Design review of a minibinder against a CopY family transcriptional regulator

An aspartate set among leucines was the most distinctive residue of this largely helical, hydrophobic site on a CopY family transcriptional regulator from Acidobacteriota. Facing it was a four-helix minibinder of 76 residues. All structures and binding outcomes here came from computation, and none was measured.

Target sequence: MRRPFLFWGFKSSQQMLDSRLGSLERHVLALVWERGDSSVRDVCARLGATVAYTTVMTTMDRLFKKGLLSRRKVGRAFVYHATATRNELEGAVAAELVQSLLQRGGNEPLPILSSLVDAVSDRDRALLDELERLIREKRRAIAERGPREARPGGRGPRSNK

Starting binder: ESFAAAFFDEDTRRFMQEFRRILEDNRGGSSPGSRSFLSGLLEVFKDALRSGNPSSLFLQLIEAVVDLIVEALDRQ

Co-folded model of the target and the binder:
């Protein structure tokens, strides 16, 4: 079982938000998300001759130390994989940001969250029920399309022009 | 603020700024402003979901907030 708000190798999404990812680190991470399991050579092949092998190797080692990649030894080489999907990482970061903002009075979520819960009206409960339904609809639609497939109506998610 | 650019689209970033401002306006949290804040927040989420085009990150942000509120209500 894995906690939805923590990643392997990170203590919290706060650490990820405070970490600066350079442009090469972001590009390499995106390539690993696209390909799946990747060696340094696999990433070099995708980046082309513009980036030295040792630079890619150092970048992937930094991502490993930040907990955004994990690795295993296969033969004489490391093969890296992302510790979470892009969606999982974005979701964990979003959840931690919201929780951080709700904890304005300290580390306890109760001061702000308790006030919100105490103020919930019947209209707010109806809105929450509708929001849960809409969220399920959007997630179902995303899962139905698979990876980045356009809707059958011949346009993107929102009129692509 | 390169980290924010790495992980957040512009709409999500603007929403987080507004969310923070609303929370700061309602610091202390037990006033009639708390009710107005919650209703306003939920309507913003509804409008975003009904537009049919929230980014993956923004959808997950909405879900995280809704889940926190629902879980808190369920514990009462």
């Amino acid at each position: 079982m894995r906690r939805p708000f923590l990643f392997w190798g990170f203590k919290s999404s706060q650490q990820m938000l405070d970490s600066r990812l350079g442009s090469l680190e972001r590009h390499v991470l995106a390539l690993v998300w696209e390909r799946g399991d990747s060696s340094v050579r696999d990433v070099c092949a995708r980046l082309g001759a513009t980036v030295a092998y040792t630079t890619v190797m150092t970048t992937m080692d930094r991502l490993f130390k930040k907990g955004l990649l994990s690795r295993r030894k296969v033969g004489r080489a490391f093969v890296y994989h992302a510790t979470a999907t892009r969606n999982e990482l974005e979701g964990a970061v979003a959840a931690e940001l919201v929780q951080s903002l709700l904890q304005r009075g300290g580390n306890e979520p109760l001061p702000i969250l308790s006030s919100l819960v105490d103020a919930v009206s019947d209209r707010d409960r109806a809105l929450l029920d509708e929001l849960e339904r809409l969220i399920r609809e959007k997630r179902r639609a995303i899962a139905e399309r698979g990876p980045r497939e356009a809707r059958p109506g011949g346009r993107g998610p929102r009129s692509n022009k | 603020e390169s980290f924010a650019a790495a992980f957040f689209d512009e709409d999500t970033r603007r929403f987080m700024q507004e969310f923070r401002r609303i929370l700061e306006d309602n610091r202390g949290g037990s006033s009639p402003g708390s009710r107005s804040f919650l209703s306003g927040l939920l309507e913003v989420f509804k409008d975003a979901l009904r537009s049919g085009n929230p980014s993956s990150l923004f959808l997950q942000l909405i879900e995280a907030v809704v889940d926190l509120i629902v879980e808190a209500l369920d514990r009462q």

Each round made replacements in the current lead, initially the starting binder, and was judged against it. Residues belong to the binder unless marked as the target's.

1. The first round combined p.Phe3Leu, p.Arg20Glu and p.Gly52Pro. Phe3 lay against target Met16, Leu17 and Ser19, Arg20 met target Leu101 near the like-charged Arg104, and Gly52, in a loop, grazed target Lys138. The set was predicted to destabilize the complex. No reliable binding geometry emerged, leaving the cause unresolved.

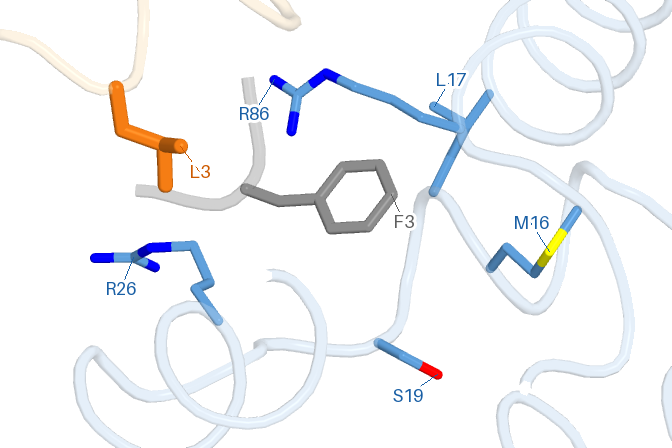
Overlay of p.Phe3Leu on the earlier pose, with the old side chain gray, the new one orange and target residues, including Met16, Leu17 and Ser19, blue. Throughout, dashed lines are the polar contacts of just the one model drawn; only those that persist from model to model count as bonds in the text.

2. In helix 4, p.Leu57Tyr replaced a leucine resting on target Glu90. This was predicted to destabilize the complex. The variant could not be placed with confidence, but tyrosine's bulk or hydroxyl may have fitted poorly in this background.

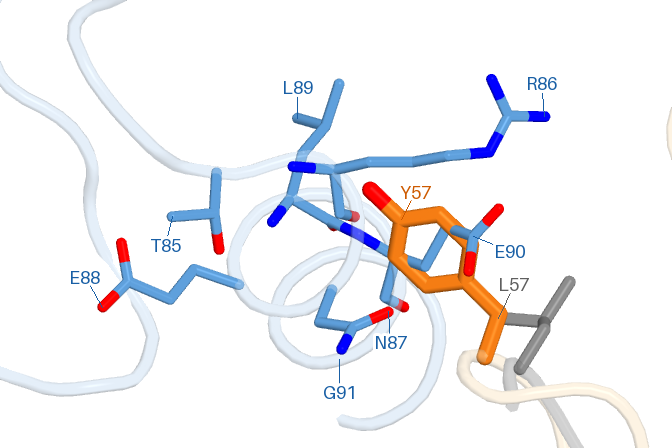
Overlay of p.Leu57Tyr on the earlier pose, near target Asn87 and Glu90.

3. This round made p.Leu38Ile, p.Leu59Lys, p.Val65Ile and p.Ile69Trp. Leu38 touched target Leu116, Val120 and Asp124; Leu59 touched target Ile135, Lys138 and Arg139; Val65 and Ile69 met target Val98 and Leu128, respectively. Strong destabilization was predicted, with no dependable pose. Lysine beside two positive residues and crowding by tryptophan were both plausible causes.

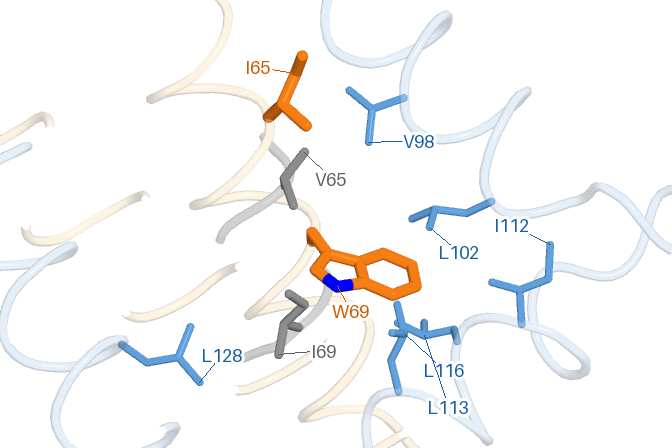
Overlay of p.Ile69Trp and p.Val65Ile on the earlier pose, near target Val98 and Leu128.

4. Next came p.Phe3Met, p.Leu49Met, p.Gly52His and p.Val70Tyr. Phe3 and Gly52 sat as in round 1, Leu49 contacted target Leu134 and hydrogen-bonded through its backbone to target Lys138, and Val70 met target Leu128. Together they were predicted to destabilize the complex. The placement was too uncertain to show why.

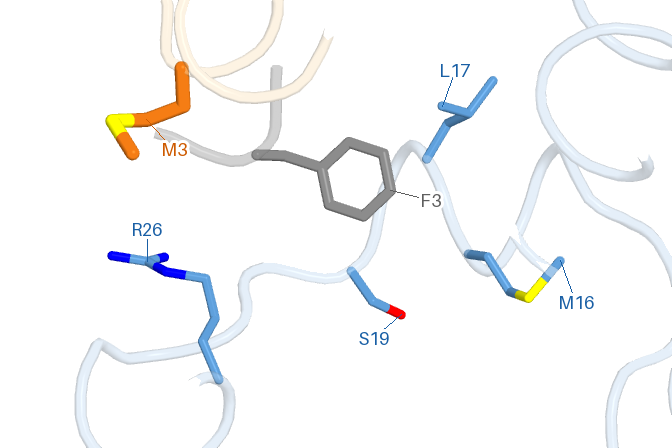
Overlay of p.Phe3Met on the earlier pose, near target Met16, Leu17 and Ser19.

5. In helix 3, p.Ser39Arg replaced a serine hydrogen-bonded to target Asp124. It was predicted to destabilize the complex, and no trustworthy pose resulted. Although its charge complemented the aspartate, arginine was perhaps too long for this close contact.

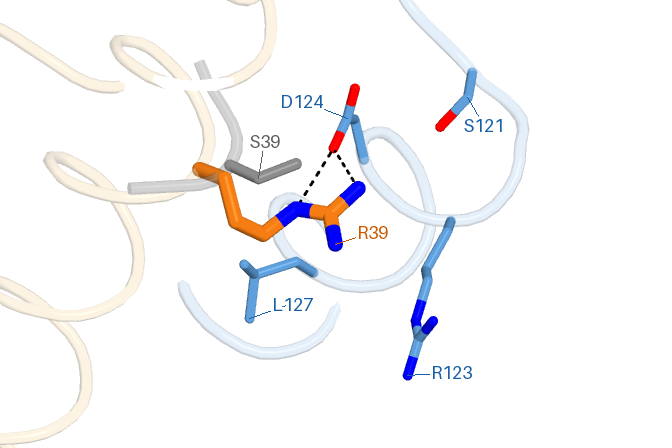
The p.Ser39Arg site with target Arg123, Asp124 and Leu127.

6. The replacements were p.Met16Arg, p.Arg75Pro and p.Gln76Glu. Met16 in helix 2 lay on target Leu97 and Leu101, Arg75 had no steady partner, and the terminal Gln76 touched target Val117. The combination was predicted to destabilize the complex greatly, leaving its geometry uncertain. A charge against two leucines, or proline disrupting the end of helix 4, could have contributed.

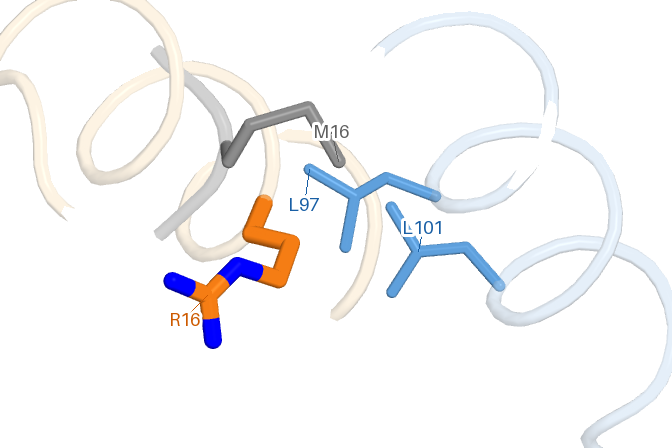
The p.Met16Arg site with target Leu97 and Leu101.

7. This round joined p.Ser34Asn, p.Leu42Met and p.Leu59Lys. Ser34 brushed target Ala119, Leu42 nestled among target Asp124, Leu127, Leu128 and Leu131, and Leu59 faced target Ile135, Lys138 and Arg139. A large destabilization was predicted, without a reliable pose. Sharing Lys59 with round 3 made charge repulsion a suspect, though neither round isolated it.

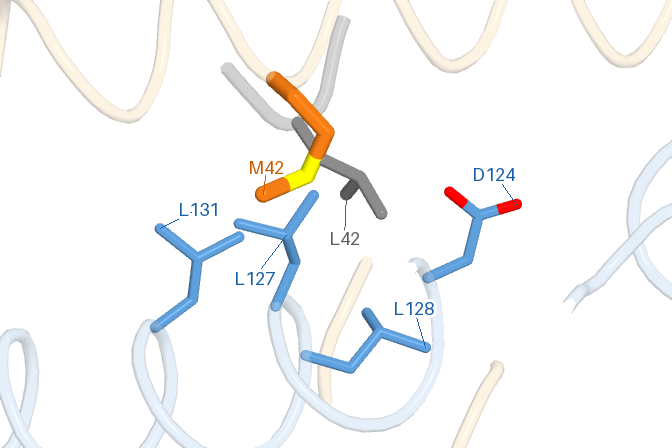
Overlay of p.Leu42Met on the earlier pose, near target Asp124, Leu127, Leu128 and Leu131.

8. Here p.Phe3Leu and p.Ser39Arg accompanied p.Glu43Gln. Phe3 contacted target Met16, Leu17 and Ser19, Ser39 bonded to target Asp124, and Glu43 leaned on target Leu127. These were predicted to destabilize the complex. New contacts could not be assigned, but round 5 suggested that Arg39 could account for the loss.

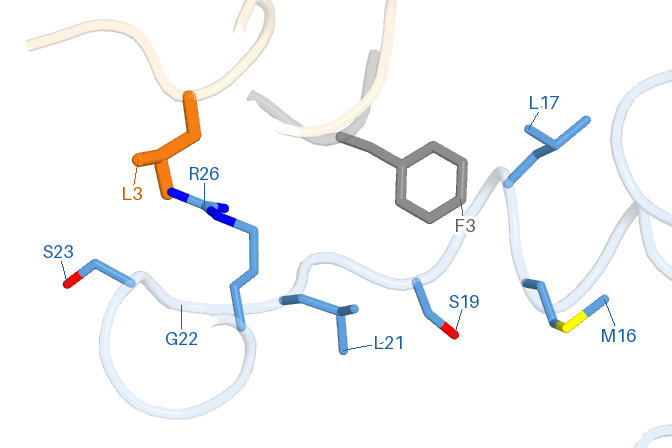
Overlay of p.Phe3Leu on the earlier pose, near target Leu17, Ser19 and Leu21.

9. In helix 4, p.Ser56Thr added a methyl group to a residue hydrogen-bonded to target Asn87. Predicted stability was essentially unchanged, and the current lead stayed. Thr56 held no steady target contact, suggesting that the bond had contributed little.

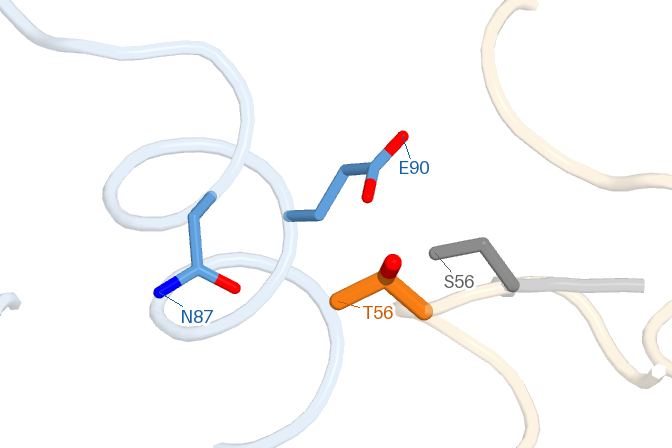
The p.Ser56Thr site with target Asn87 and Glu90.

10. The replacement p.Asn53Ser altered a loop residue with no persistent target contact. It was predicted to leave the complex about as stable as before and was not kept. Ser53 also lacked a partner, which probably explained the result, although Phe7 gained contact with target Val93.

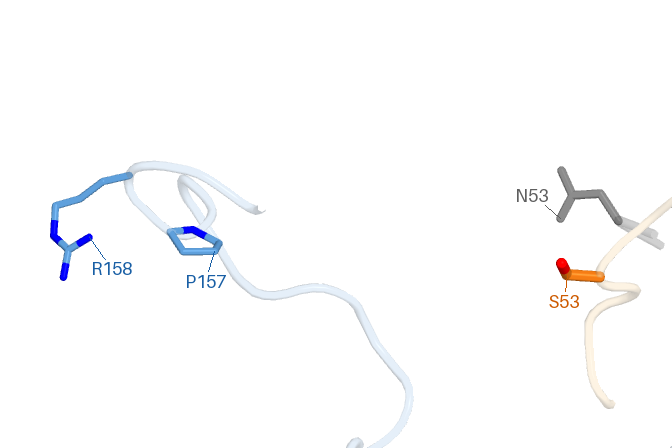
The p.Asn53Ser site with target Pro157 and Arg158.

11. This round combined p.Phe3Leu, p.Ser34Pro, p.Lys46Arg and p.Gln60His. Phe3 lay on target Met16, Leu17 and Ser19, Ser34 grazed target Ala119, Lys46 touched target Glu130, and Gln60 hydrogen-bonded to the target backbone at Asn87 and Gly91. The set was predicted to stabilize the complex greatly and became the current lead. Leu3 made backbone-to-backbone hydrogen bonds with target Leu17 and Ser19 and touched target Leu17, Leu21 and Leu29. Glu1 and Ala4 added backbone bonds nearby, while Phe7 lost target Leu21. Pro34 met target Ser115, and Arg46 reached target Leu127 and formed a salt bridge with target Glu130. His60 hydrogen-bonded to target Asn87 and Arg139 and lay against target Glu90 and Gly91. The rearranged N-terminus and new polar links may both have helped, but no replacement was isolated, and Leu3 had also appeared in two unfavorable sets.

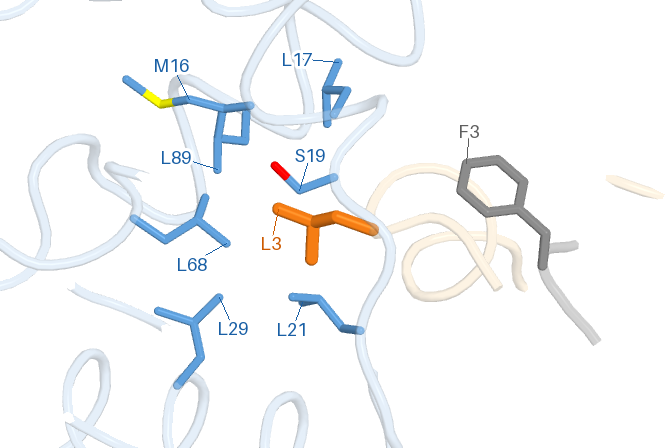
The p.Phe3Leu site with the old binder laid onto the new pose, near target Leu17, Ser19, Leu21 and Leu29.

12. The next set was p.Ala4Leu, p.Leu42Phe, p.Arg46Lys and p.Glu63Asp. Ala4 shared a backbone bond with target Leu17, Leu42 sat as in round 7, and Arg46 and Glu63 formed salt bridges with target Glu130 and Arg139, respectively. Destabilization was predicted. Phe42 and Asp63 kept their partners, but Leu4 only grazed target Leu17 and Lys46 lost the bridge. Those losses offered the likeliest explanation.

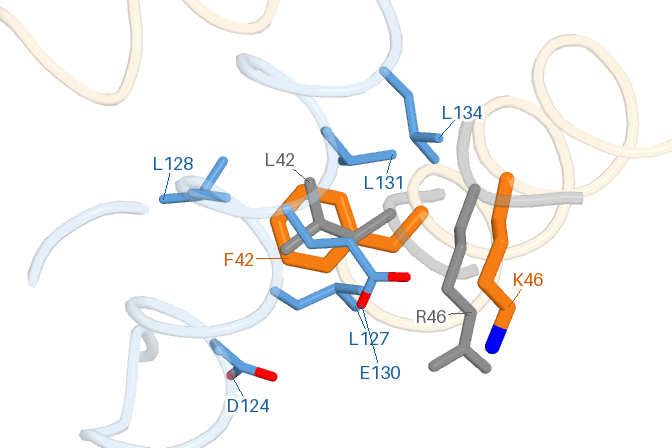
The p.Leu42Phe and p.Arg46Lys sites with target Leu127, Glu130 and Leu131.

13. This round made p.Met16Val, p.Pro34Trp, p.Leu49Met and p.Leu68Ser. Met16 touched target Leu97 and Leu101, Pro34 target Ser115, Leu49 target Leu134 and Lys138, and Leu68 target Leu102 and Leu113. They were predicted to destabilize the complex severely, and no convincing pose was found. Shorter side chains at 16 and 68 may have uncovered the target's leucines, or Trp34 may have been too bulky.

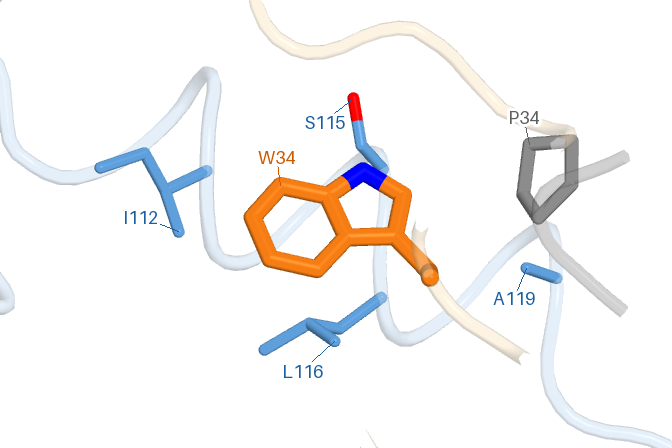
The p.Pro34Trp site with target Ser115, Leu116 and Ala119.

14. Here the replacements were p.Phe7His, p.Phe19Met, p.Ser56Tyr and p.Val65Ile. Phe7 in helix 1 contacted target Leu17, Arg86, Leu89, Glu90 and Val93. Phe19 met target Leu101, Ser56 bonded to target Glu90, and Val65 touched target Val98. The prediction was strong destabilization, with an uncertain pose. Putting a smaller, polar ring in Phe7's broad contact patch was one possible cause.

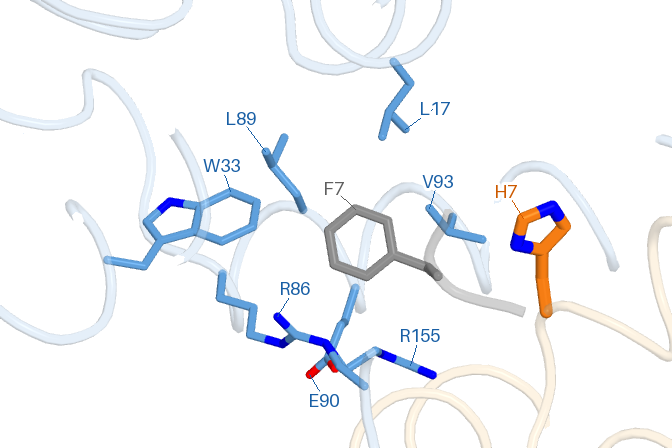
Overlay of p.Phe7His on the earlier pose, near target Trp33, Leu89 and Val93.

15. This round brought p.Phe19Ser, p.Leu38Val and p.Asp67Ala. Phe19 rested on target Leu101, Leu38 on target Leu116, Val120 and Asp124, and Asp67 lay near the like-charged target Glu132. The trio was predicted to destabilize the complex. Ser19 still touched target Leu101, Val38 no longer reached target Val120, and Ala67 had no steady partner. Reduced hydrophobic coverage may have outweighed any relief of repulsion.

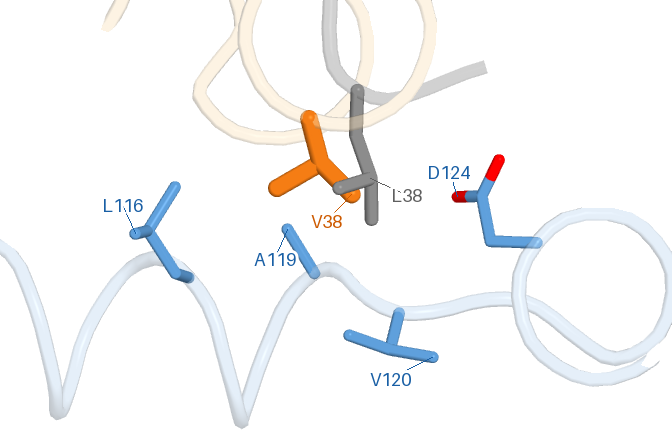
The p.Leu38Val site with target Leu116, Val120 and Asp124.

16. The replacement p.Leu57Phe changed a leucine that by then lay on target Val93 and Ala94. Predicted to stabilize the complex, it was carried forward. Phe57 kept both partners and added target Glu90, while Leu3 left target Leu17 and gained packing against target Phe10, Ser19 and Val93. The ring probably covered more of the target helix. Tyrosine in round 2 differed in both its hydroxyl and its background, so either could explain the contrast.

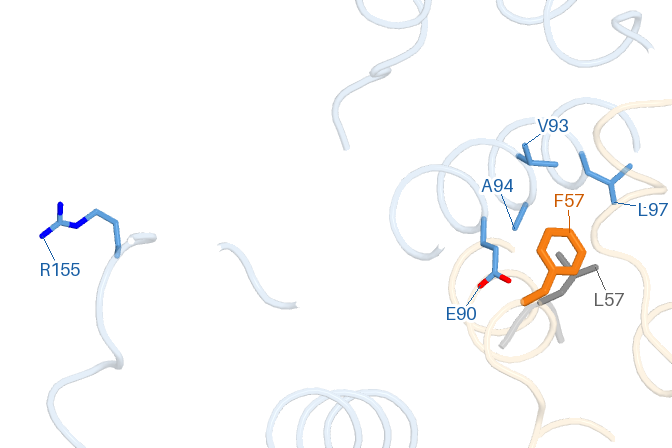
The p.Leu57Phe site with target Glu90, Val93 and Ala94.

17. This round combined p.Asp25Glu, p.Asn26Tyr and p.Phe37Trp. Asp25 and Asn26 in helix 2 had no steady target contacts, and Phe37 in helix 3 lay on target Leu116. The set was predicted to stabilize the complex and was kept. Tyr26 settled against target Ile112 and hydrogen-bonded to target Ser115, Trp37 retained target Leu116, and Glu25 stayed unengaged. Arg35 gained a bond to the backbone of target Asp118, and Leu3 lost target Phe10. Tyrosine's ring and hydroxyl plausibly suited the mixed patch, though its effect was not isolated.

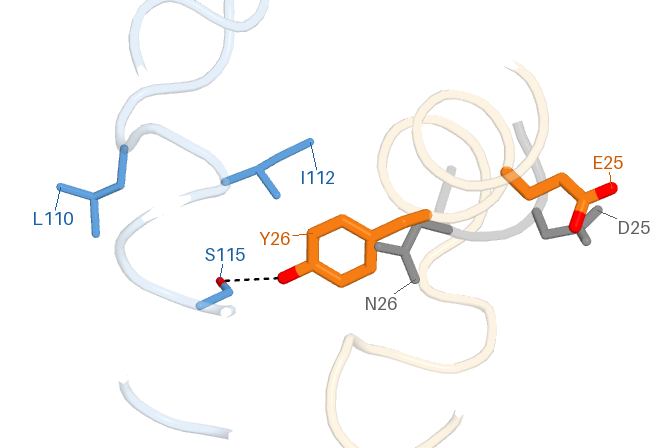
The p.Asn26Tyr and p.Asp25Glu sites with target Leu110, Ile112 and Ser115.

The best design came from round 17 and was predicted to form a far more stable complex than the starting binder. It carried p.Phe3Leu, p.Asp25Glu, p.Asn26Tyr, p.Ser34Pro, p.Phe37Trp, p.Lys46Arg, p.Leu57Phe and p.Gln60His.

Final binder: ESLAAAFFDEDTRRFMQEFRRILEEYRGGSSPGPRSWLSGLLEVFRDALRSGNPSSFFLHLIEAVVDLIVEALDRQ

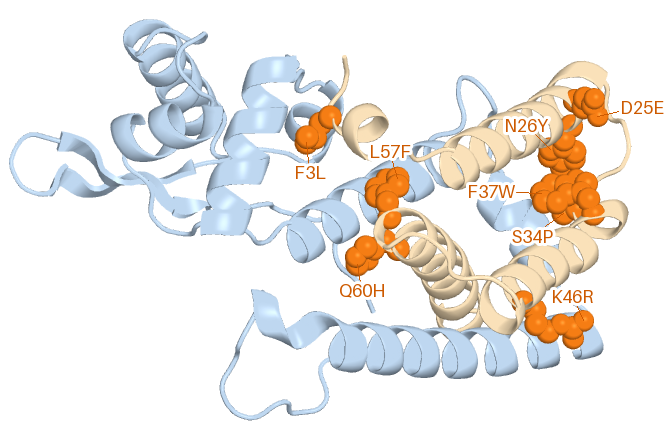
The whole final complex, with the target pale blue, the binder pale orange and side chains that differ from the start as orange spheres.

Overall, the predictions favored broad hydrophobic coverage of the target's helices. Phe7 and Phe57 flanked target Val93, Met16 and Phe19 covered target Leu101, Tyr26 and Trp37 met target Ile112 and Leu116, and leucines at 38, 42, 49, 59 and 68 extended the surface. They also favored polar anchors around it: a small hydrogen-bonding residue at 39 for target Asp124, arginine at 46 beside target Glu130, His60 and Glu63 for target Arg139, and an N-terminus, including Leu3, paired with the target backbone. Only Phe57 showed a predicted gain on its own; the other retained replacements, including Pro34, were supported as groups.

The predictions disfavored arginine at 39 and, in the starting background, tyrosine at 57. Less directly, through combined replacements, they argued against positive charge at 16 or 59 and against smaller or more polar side chains at 7, 16, 19, 38 and 68.